The starting design is a 63-residue minibinder that lays two helices against the DnaA N-terminal domain-containing protein of Orientia tsutsugamushi.

Target sequence: MAYQILTSCSFGPAVRTRFFVKLLKNITLTECDRSKILQAVQDVYGYEIQELQVTPFEQLKTVSQKQINEEEYLLNLSKQLGSNSTWYKVRESLIKSYGQAIDKSWFSPLKVVNEDSVNKKIFIKAKTKFADSYIKSNFKHILELAFEAQGFSFELVQCK

Starting binder: SRRARRRRMKPRIIMKLQDMFNAADDILEELAGQDDFEEIKKMLREIQELLEQIMERIMKMPD

Modelled complex:
């Protein structure tokens, strides 16, 4: 296997019948290169591995940077709210599903005004009437699903 | 399509305006309890009111 390939790729992990190859530079693997890599992987991991999943340099860089940024955002959030809080768990799931940009704009400014642990209901309040109306119109359903996954319901308390 | 593009433009613009509102609010929180900045605080609150008015006007525009 050529030195440039060994220094330009990250190899693994193996998952089921796929072996992952991450391009660390903007290079293209030929069909010949892929065949040689697959054979070498099969020699080590066995013939259960039948295909390579090659991740392009820009795509891998973008995904890796997004995951790092998300982890940092979630870490800061867990410090603010506590990792055991229901509000943290709801926001964590929404961030993983829809991204941190929506959370920063619409959910981060929400305040928990009351948590009824007996009836499993959380009361949240927007800072403005516009945000209250916008969230009710555009995000009510995804909030309901995220709270339901935690065994809770919510109410967006009326803003003046 | 042109209609699909326009439907994506409104939420994107509103989200940016909401981000501006939130940034102003963060500054107001940092300045809380500091008397030296009362005129600046007043100007930031006025910006927040304008931002909310702009978002309301955009929501009233036809798609």
């Amino acid at each position: 296997m050529a030195y440039q390939i060994l220094t330009s790729c990250s190899f693994g992990p193996a998952v089921r019948t796929r072996f992952f190859v991450k391009l660390l530079k903007n290079i293209t693997l030929t069909e010949c290169d892929r065949s040689k890599i697959l054979q070498a992987v099969q020699d080590v991991y066995g013939y259960e591995i039948q295909e390579l999943q090659v991740t392009p340099f820009e795509q891998l860089k973008t995904v890796s940077q997004k995951q790092i940024n998300e982890e940092e955002y979630l870490l800061n959030l867990s410090k603010q709210l506590g990792s055991n809080s229901t509000w943290y768990k709801v926001r964590e799931s929404l961030i993983k599903s829809y991204g941190q940009a929506i959370d920063k704009s619409w959910f981060s400014p929400l305040k928990v005004v009351n948590e009824d642990s007996v009836n499993k209901k959380i009361f949240i309040k927007a800072k403005t009437k516009f945000a209250d109306s916008y969230i009710k119109s555009n995000f009510k359903h995804i909030l309901e699903l995220a709270f339901e996954a935690q065994g809770f319901s919510f109410e967006l308390v009326q803003c003046k | 399509s042109r209609r699909a593009r326009r439907r994506r433009m409104k939420p994107r613009i509103i989200m940016k305006l909401q981000d501006m509102f939130n940034a102003a609010d963060d500054i107001l929180e940092e300045l809380a309890g500091q008397d030296d900045f009362e005129e600046i605080k007043k100007m930031l609150r006025e910006i927040q009111e304008l931002l909310e008015q702009i978002m309301e006007r955009i929501m009233k525009m036809p798609d």

On the binder's first helix, Ile14, Met15, Gln18 and Phe21 cover a patch that includes the target's Ile102, Trp106 and Thr128. The binder's Asp19 and Asn22 add hydrogen bonds around target Ser105, while its Asp25 and Glu29 form salt bridges with target Lys127. On the second helix, Glu52, Met55, Glu56 and Met59 gather around the target's Phe130.

All structures and binding effects here are computed by a model, not measured. Each variant edits the template, the best design so far.

## Variant 1: E29S+E52I+M55L

Set against the template, this variant comes out far behind in predicted affinity. Serine removes the charge that pairs with target Lys127, isoleucine cannot copy Glu52's hydrogen bond to the target's Phe130 backbone, and leucine reshapes a contact with Phe130. The model finds no reliable placement, and the blame cannot be divided.

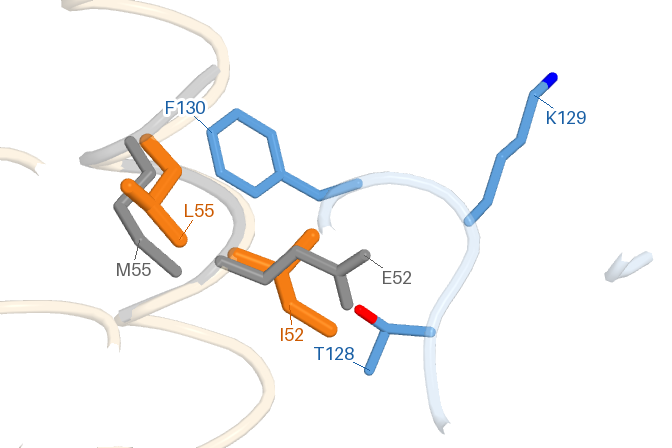
E52I and M55L, overlaid on the earlier pose near target Thr128, Lys129 and Phe130, with old side chains gray, new ones orange and target residues blue. Only one of the repeated predictions is pictured each time, with dashes for its possible hydrogen bonds; the text goes by what most predictions agree on, which may be fewer bonds.

## Variant 2: N22K+E52D

Predicted binding strength shrinks sharply, and the pose is uncertain. Asn22 hydrogen-bonds to the target backbone at Lys104 and Ser105. Lysine is longer than asparagine and aspartate shorter than glutamate, so both edits may misplace a polar group.

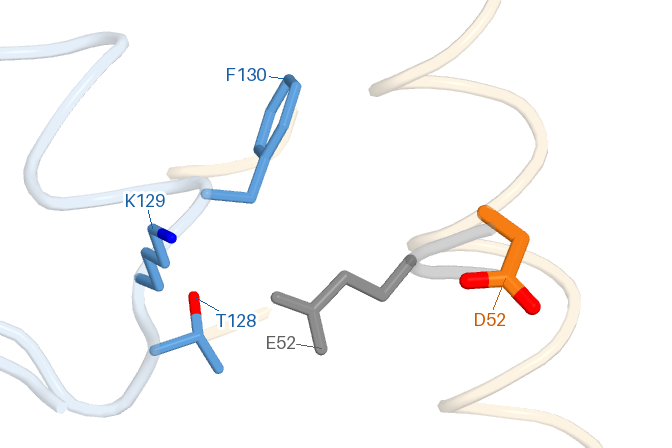
E52D, overlaid on the earlier pose beside target Thr128 and Phe130.

## Variant 3: P11L+Q18F+E29W

Per the model, these edits probably impair recognition severely. All add hydrophobic bulk: where Pro11 grazes target Tyr134, where Gln18 meets Trp106, and where Glu29 pairs with Lys127. Crowding is possible, but without a dependable pose the cause stays open.

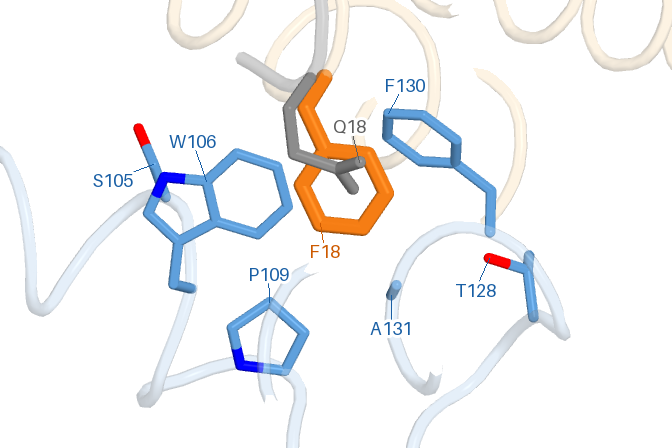
Q18F among target Ser105, Trp106, Pro109 and Phe130.

## Variant 4: E29D

This change leaves predicted affinity about the same, and the template stays. The shorter aspartate loses the salt bridge to target Lys127, which suggests that this pairing contributes little.

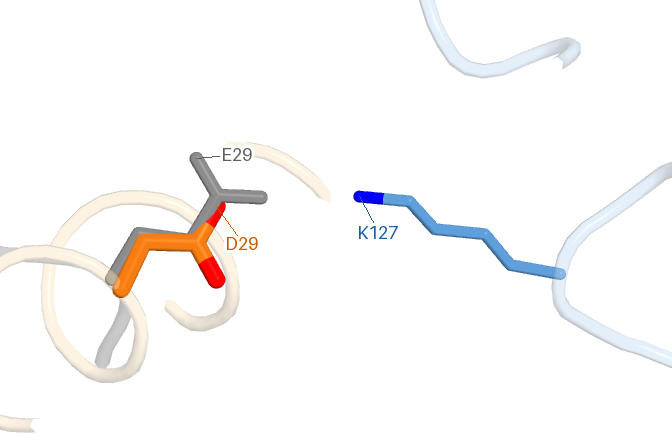
E29D near target Lys127.

## Variant 5: F21L+D25E

This variant may well bind far less tightly, and the model cannot place it with confidence. Leucine removes the ring resting against target Thr128, while glutamate lengthens the acid that pairs with Lys127. Both look conservative, but either could upset the local fit.

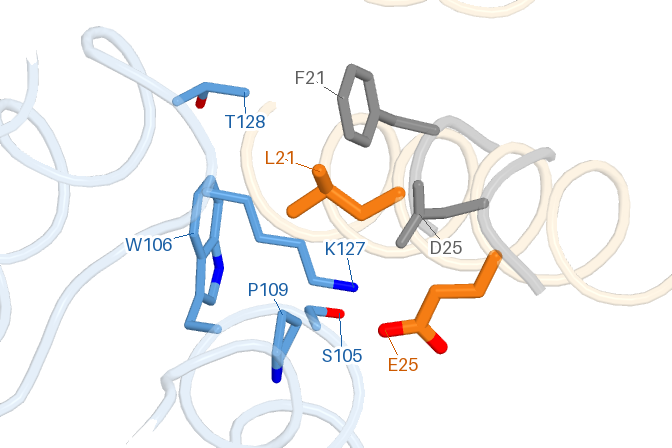
F21L and D25E, overlaid on the earlier pose near target Lys127 and Thr128.

## Variant 6: F21Y+M55F+M59F

Modelled affinity comes out behind the template's. Tyr21 and Phe55 keep their target partners, but Phe59 leaves Phe130 and Tyr134 and only brushes Ser133. The binder's unedited Glu52 also loses its contacts, including the hydrogen bond. Rigid rings in place of flexible methionines may shift the second helix.

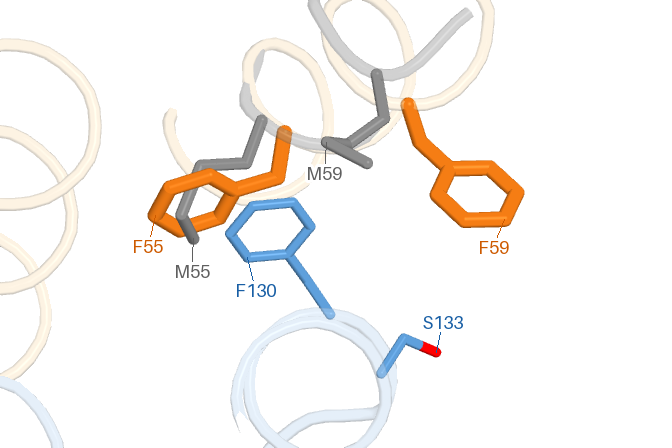
M55F and M59F near target Phe130 and Ser133, with the old binder laid onto the new pose.

## Variant 7: P11A+E56I

Here the computed strength of binding grows, and both edits enter the template. Ala11 skims target Tyr134 as proline did, and Ile56 takes over glutamate's contact with Phe130. Alanine generally suits a helix better than proline, and isoleucine offers the ring a nonpolar neighbor, so either could help.

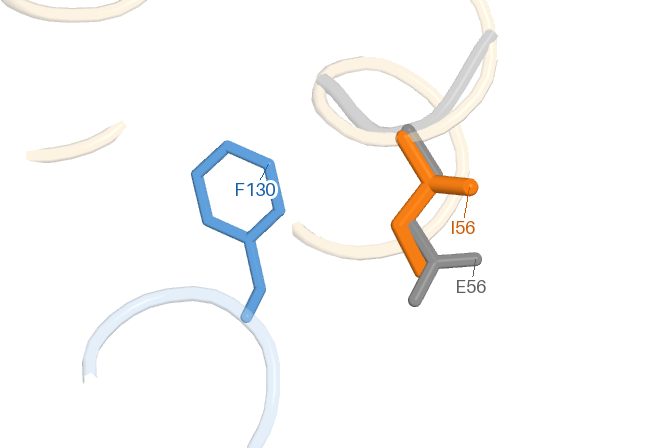
E56I beside target Phe130.

## Variant 8: E52F

Per the model, E52F greatly impairs recognition, leaving no trustworthy pose. This single edit shows that position 52 is sensitive. Phenylalanine cannot reproduce glutamate's hydrogen bond to the target's Phe130 backbone, and its ring may also crowd Thr128.

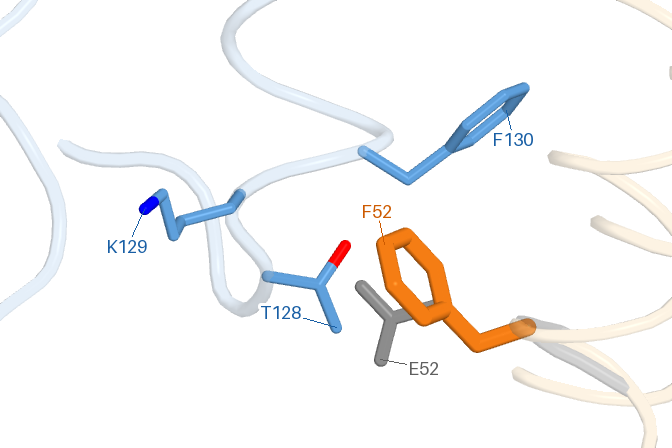
E52F, overlaid on the earlier pose beside target Thr128 and Phe130.

## Variant 9: M59N

This change increases predicted affinity and is carried forward. Asparagine touches target Phe130 and Tyr134 just as methionine did, so the contacts do not explain the gain. A more compact side chain may simply fit better.

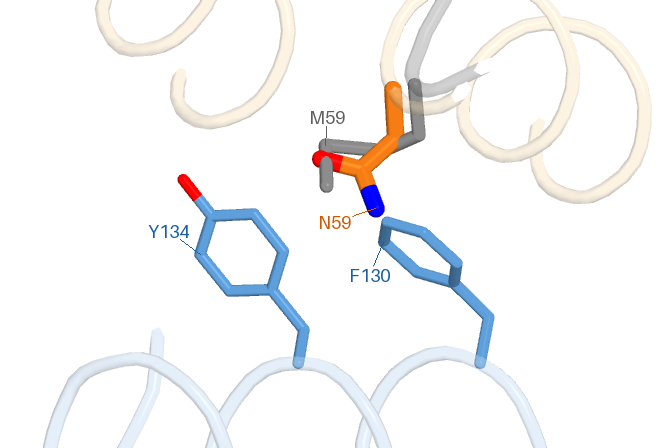
M59N next to target Phe130 and Tyr134.

## Variant 10: I14V+D25S

This pair is expected to bind less tightly than the template. Val14 still reaches target Trp106, Phe130 and Tyr134, though with less bulk to fill the space. Ser25 gives up the salt bridge to Lys127, and the binder's Glu29 loses its own. Looser packing and lost charge pairing are both plausible costs.

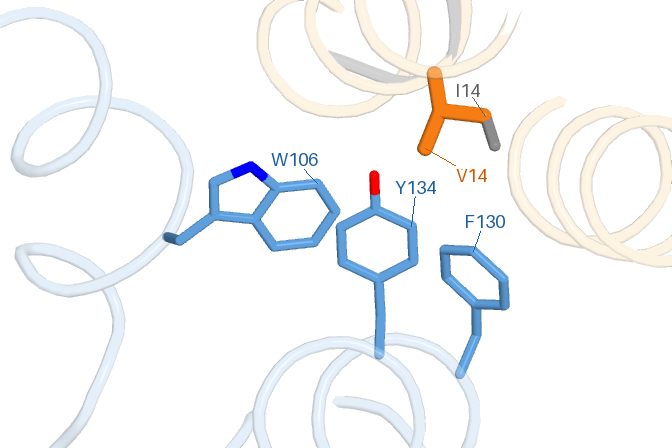
I14V amid target Trp106, Phe130 and Tyr134.

## Variant 11: Q18L+N59W

In the model, affinity comes out far behind. Leu18 adds contact with target Ser105, and Trp59 extends to Ser133 and Ser137. Meanwhile the binder's Asn22 and Glu52 lose their hydrogen bonds to the Lys104 and Phe130 backbone, and Glu29 loses its salt bridge. The wider coverage seems to come at the expense of polar anchors.

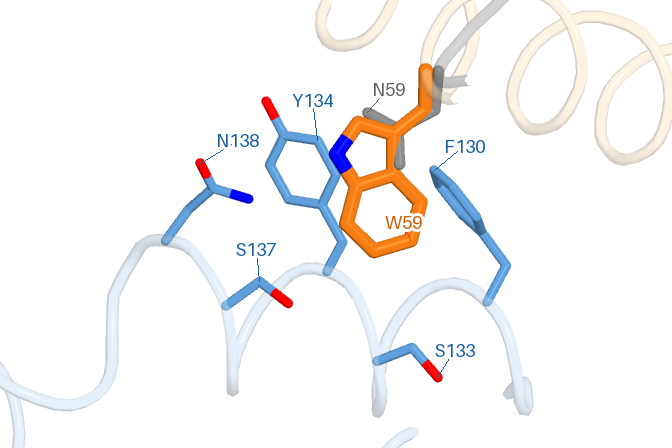
N59W near target Phe130, Ser133, Tyr134 and Ser137.

## Variant 12: N22T+N59M

Predicted binding strength drops steeply, with no settled pose. Restoring Met59 makes this the same as variant 7 apart from Thr22, which ties the loss of the pose to N22T. Short, branched threonine probably cannot match asparagine's bonds to the target backbone at Lys104 and Ser105.

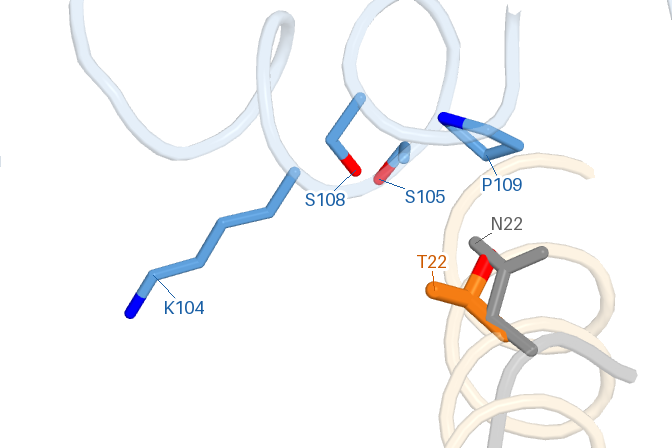
N22T beside target Lys104, Ser105 and Pro109.

## Variant 13: A11N+E52M+I56V

The model suggests these edits impair recognition. Asn11 gains a hydrogen bond to target Tyr134, and Val56 stays against Phe130. Met52 keeps Thr128 but loses Phe130 and its backbone hydrogen bond, a loss that may outweigh the new bond.

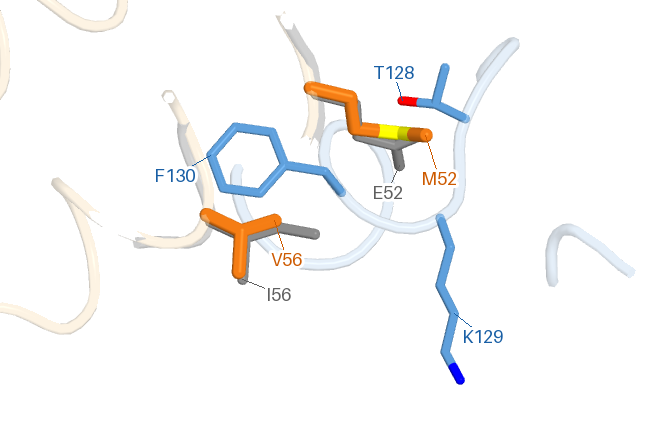
E52M and I56V near target Thr128 and Phe130.

## Variant 14: E52P+I56V+N59E

Together, these changes greatly decrease predicted affinity. Pro52 only grazes target Thr128 and Phe130, lacks the hydrogen bond and may distort its helix. Val56 keeps Phe130, but Glu59 loses Tyr134 and the binder's Glu29 parts from Lys127. Several weaknesses could be adding up.

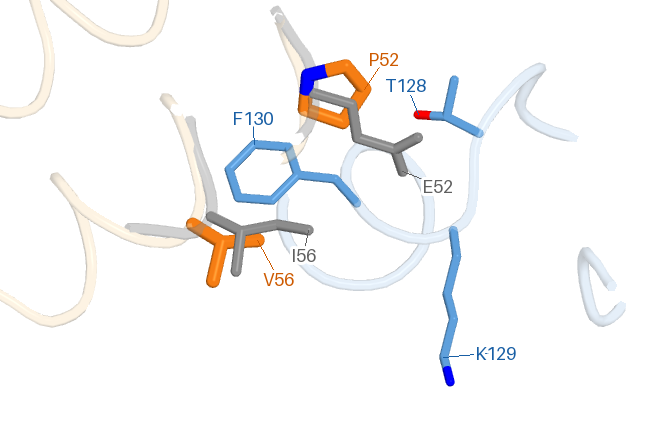
E52P and I56V near target Thr128 and Phe130.

## Variant 15: A4R

This variant may well bind about as tightly as the template, and is not kept. Neither alanine nor arginine makes lasting contact with the target here. The binder's Glu29 loses its salt bridge, again at no evident cost.

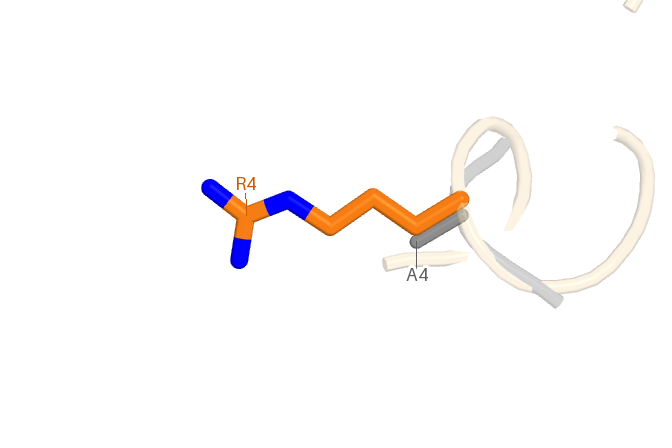
A4R, with no target residue close enough to draw.

## Variant 16: D19V+N22Y

Computed affinity falls far behind, and the binder's placement is unreliable. Valine cannot make Asp19's hydrogen bond to target Ser105, and tyrosine puts a large ring where Asn22 meets the backbone. The pair likely dismantles this polar attachment.

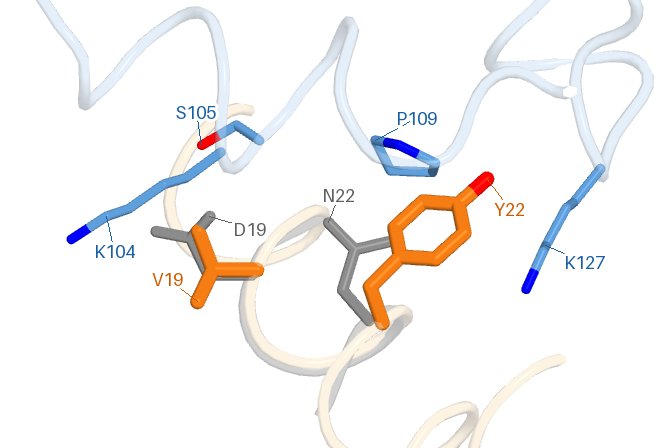
D19V and N22Y, overlaid on the earlier pose near target Lys104 and Ser105.

## Variant 17: I14L+D25N

The expected strength of binding shrinks. Leu14 loses target Trp106, while neutral Asn25 touches Lys127 without a salt bridge. Elsewhere in the binder, Gln18 gains contact with Ser105, but Glu29 loses its bridge and Asn59 loses Tyr134. As in variant 10, shape at 14 and charge at 25 change together, so either may matter.

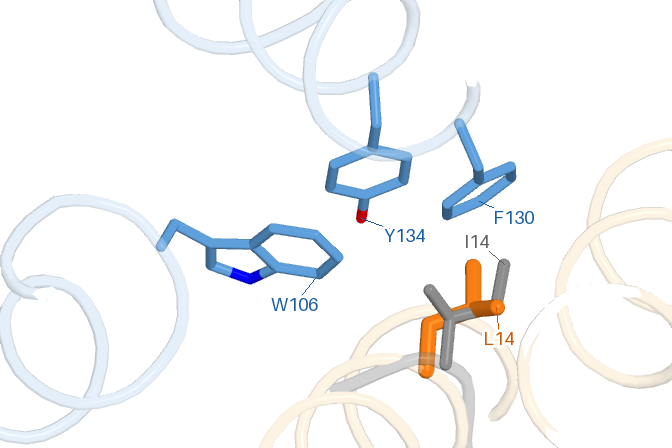
I14L among target Trp106, Phe130 and Tyr134.

## Variant 18: F21W+I56W+N59I

Per the model, these edits probably enhance recognition, and all are kept. Trp21 spans target Lys127 and Thr128, Trp56 adds Lys129 to its Phe130 contact, and Ile59 holds Phe130 and Tyr134. The binder's Asp25 fits less snugly against Lys127 but keeps its salt bridge. Broad rings lying along the lysines could add buried surface while sparing the hydrogen bonds, though no edit can be credited alone.

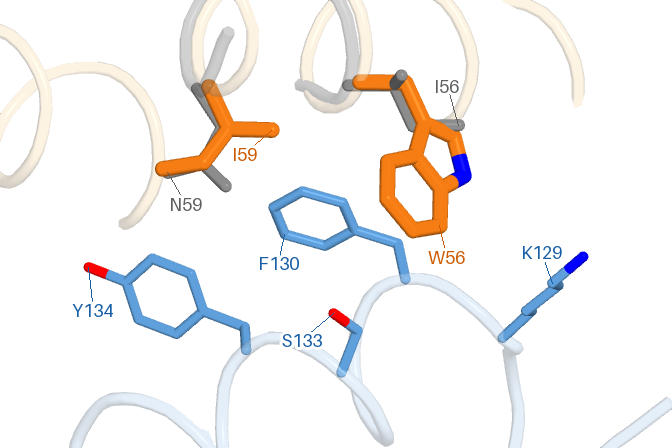
I56W and N59I near target Lys129, Phe130, Ser133 and Tyr134.

## What the target wants

Variant 18 is the best overall, carrying P11A+F21W+I56W+M59I relative to the start. Its predicted binding is far better than the starting design's, and its interface is modelled with confidence.

Final binder: SRRARRRRMKARIIMKLQDMWNAADDILEELAGQDDFEEIKKMLREIQELLEQIMWRIIKMPD

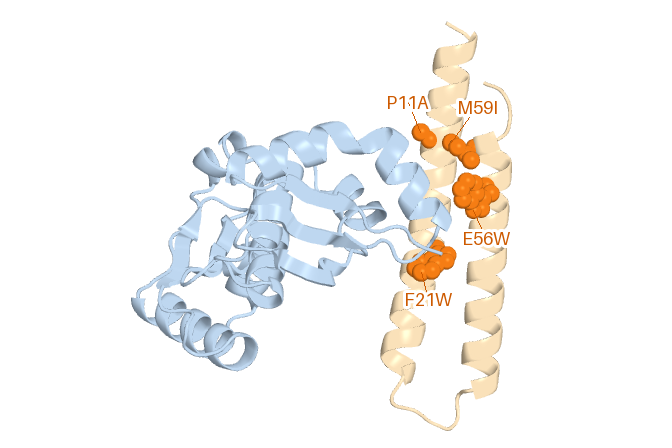
The final complex, with the target pale blue, the binder pale orange and side chains that differ from the start as orange spheres.

The predictions favor a largely nonpolar cover over the target's Trp106, Phe130 and Tyr134, supplied by the binder's Ile14, Gln18, Met55 and a compact residue at 59, such as isoleucine or asparagine. Met15, never varied, covers target Ala101 and Ile102. Tryptophans at binder positions 21 and 56 suit the target's Lys127 to Phe130 stretch, at least in combination with Ile59.

They also favor keeping the binder's Asn22 and Glu52, which hydrogen-bond to the target backbone: every variant replacing either fares worse. Asp19 and Asp25 look worth preserving, though neither is tested alone, while Glu29's salt bridge appears dispensable. The modelled results argue against aromatic rings at 59 and substitutions at 14, both tried only alongside other edits, and above all against gaining contact area at the cost of the backbone hydrogen bonds.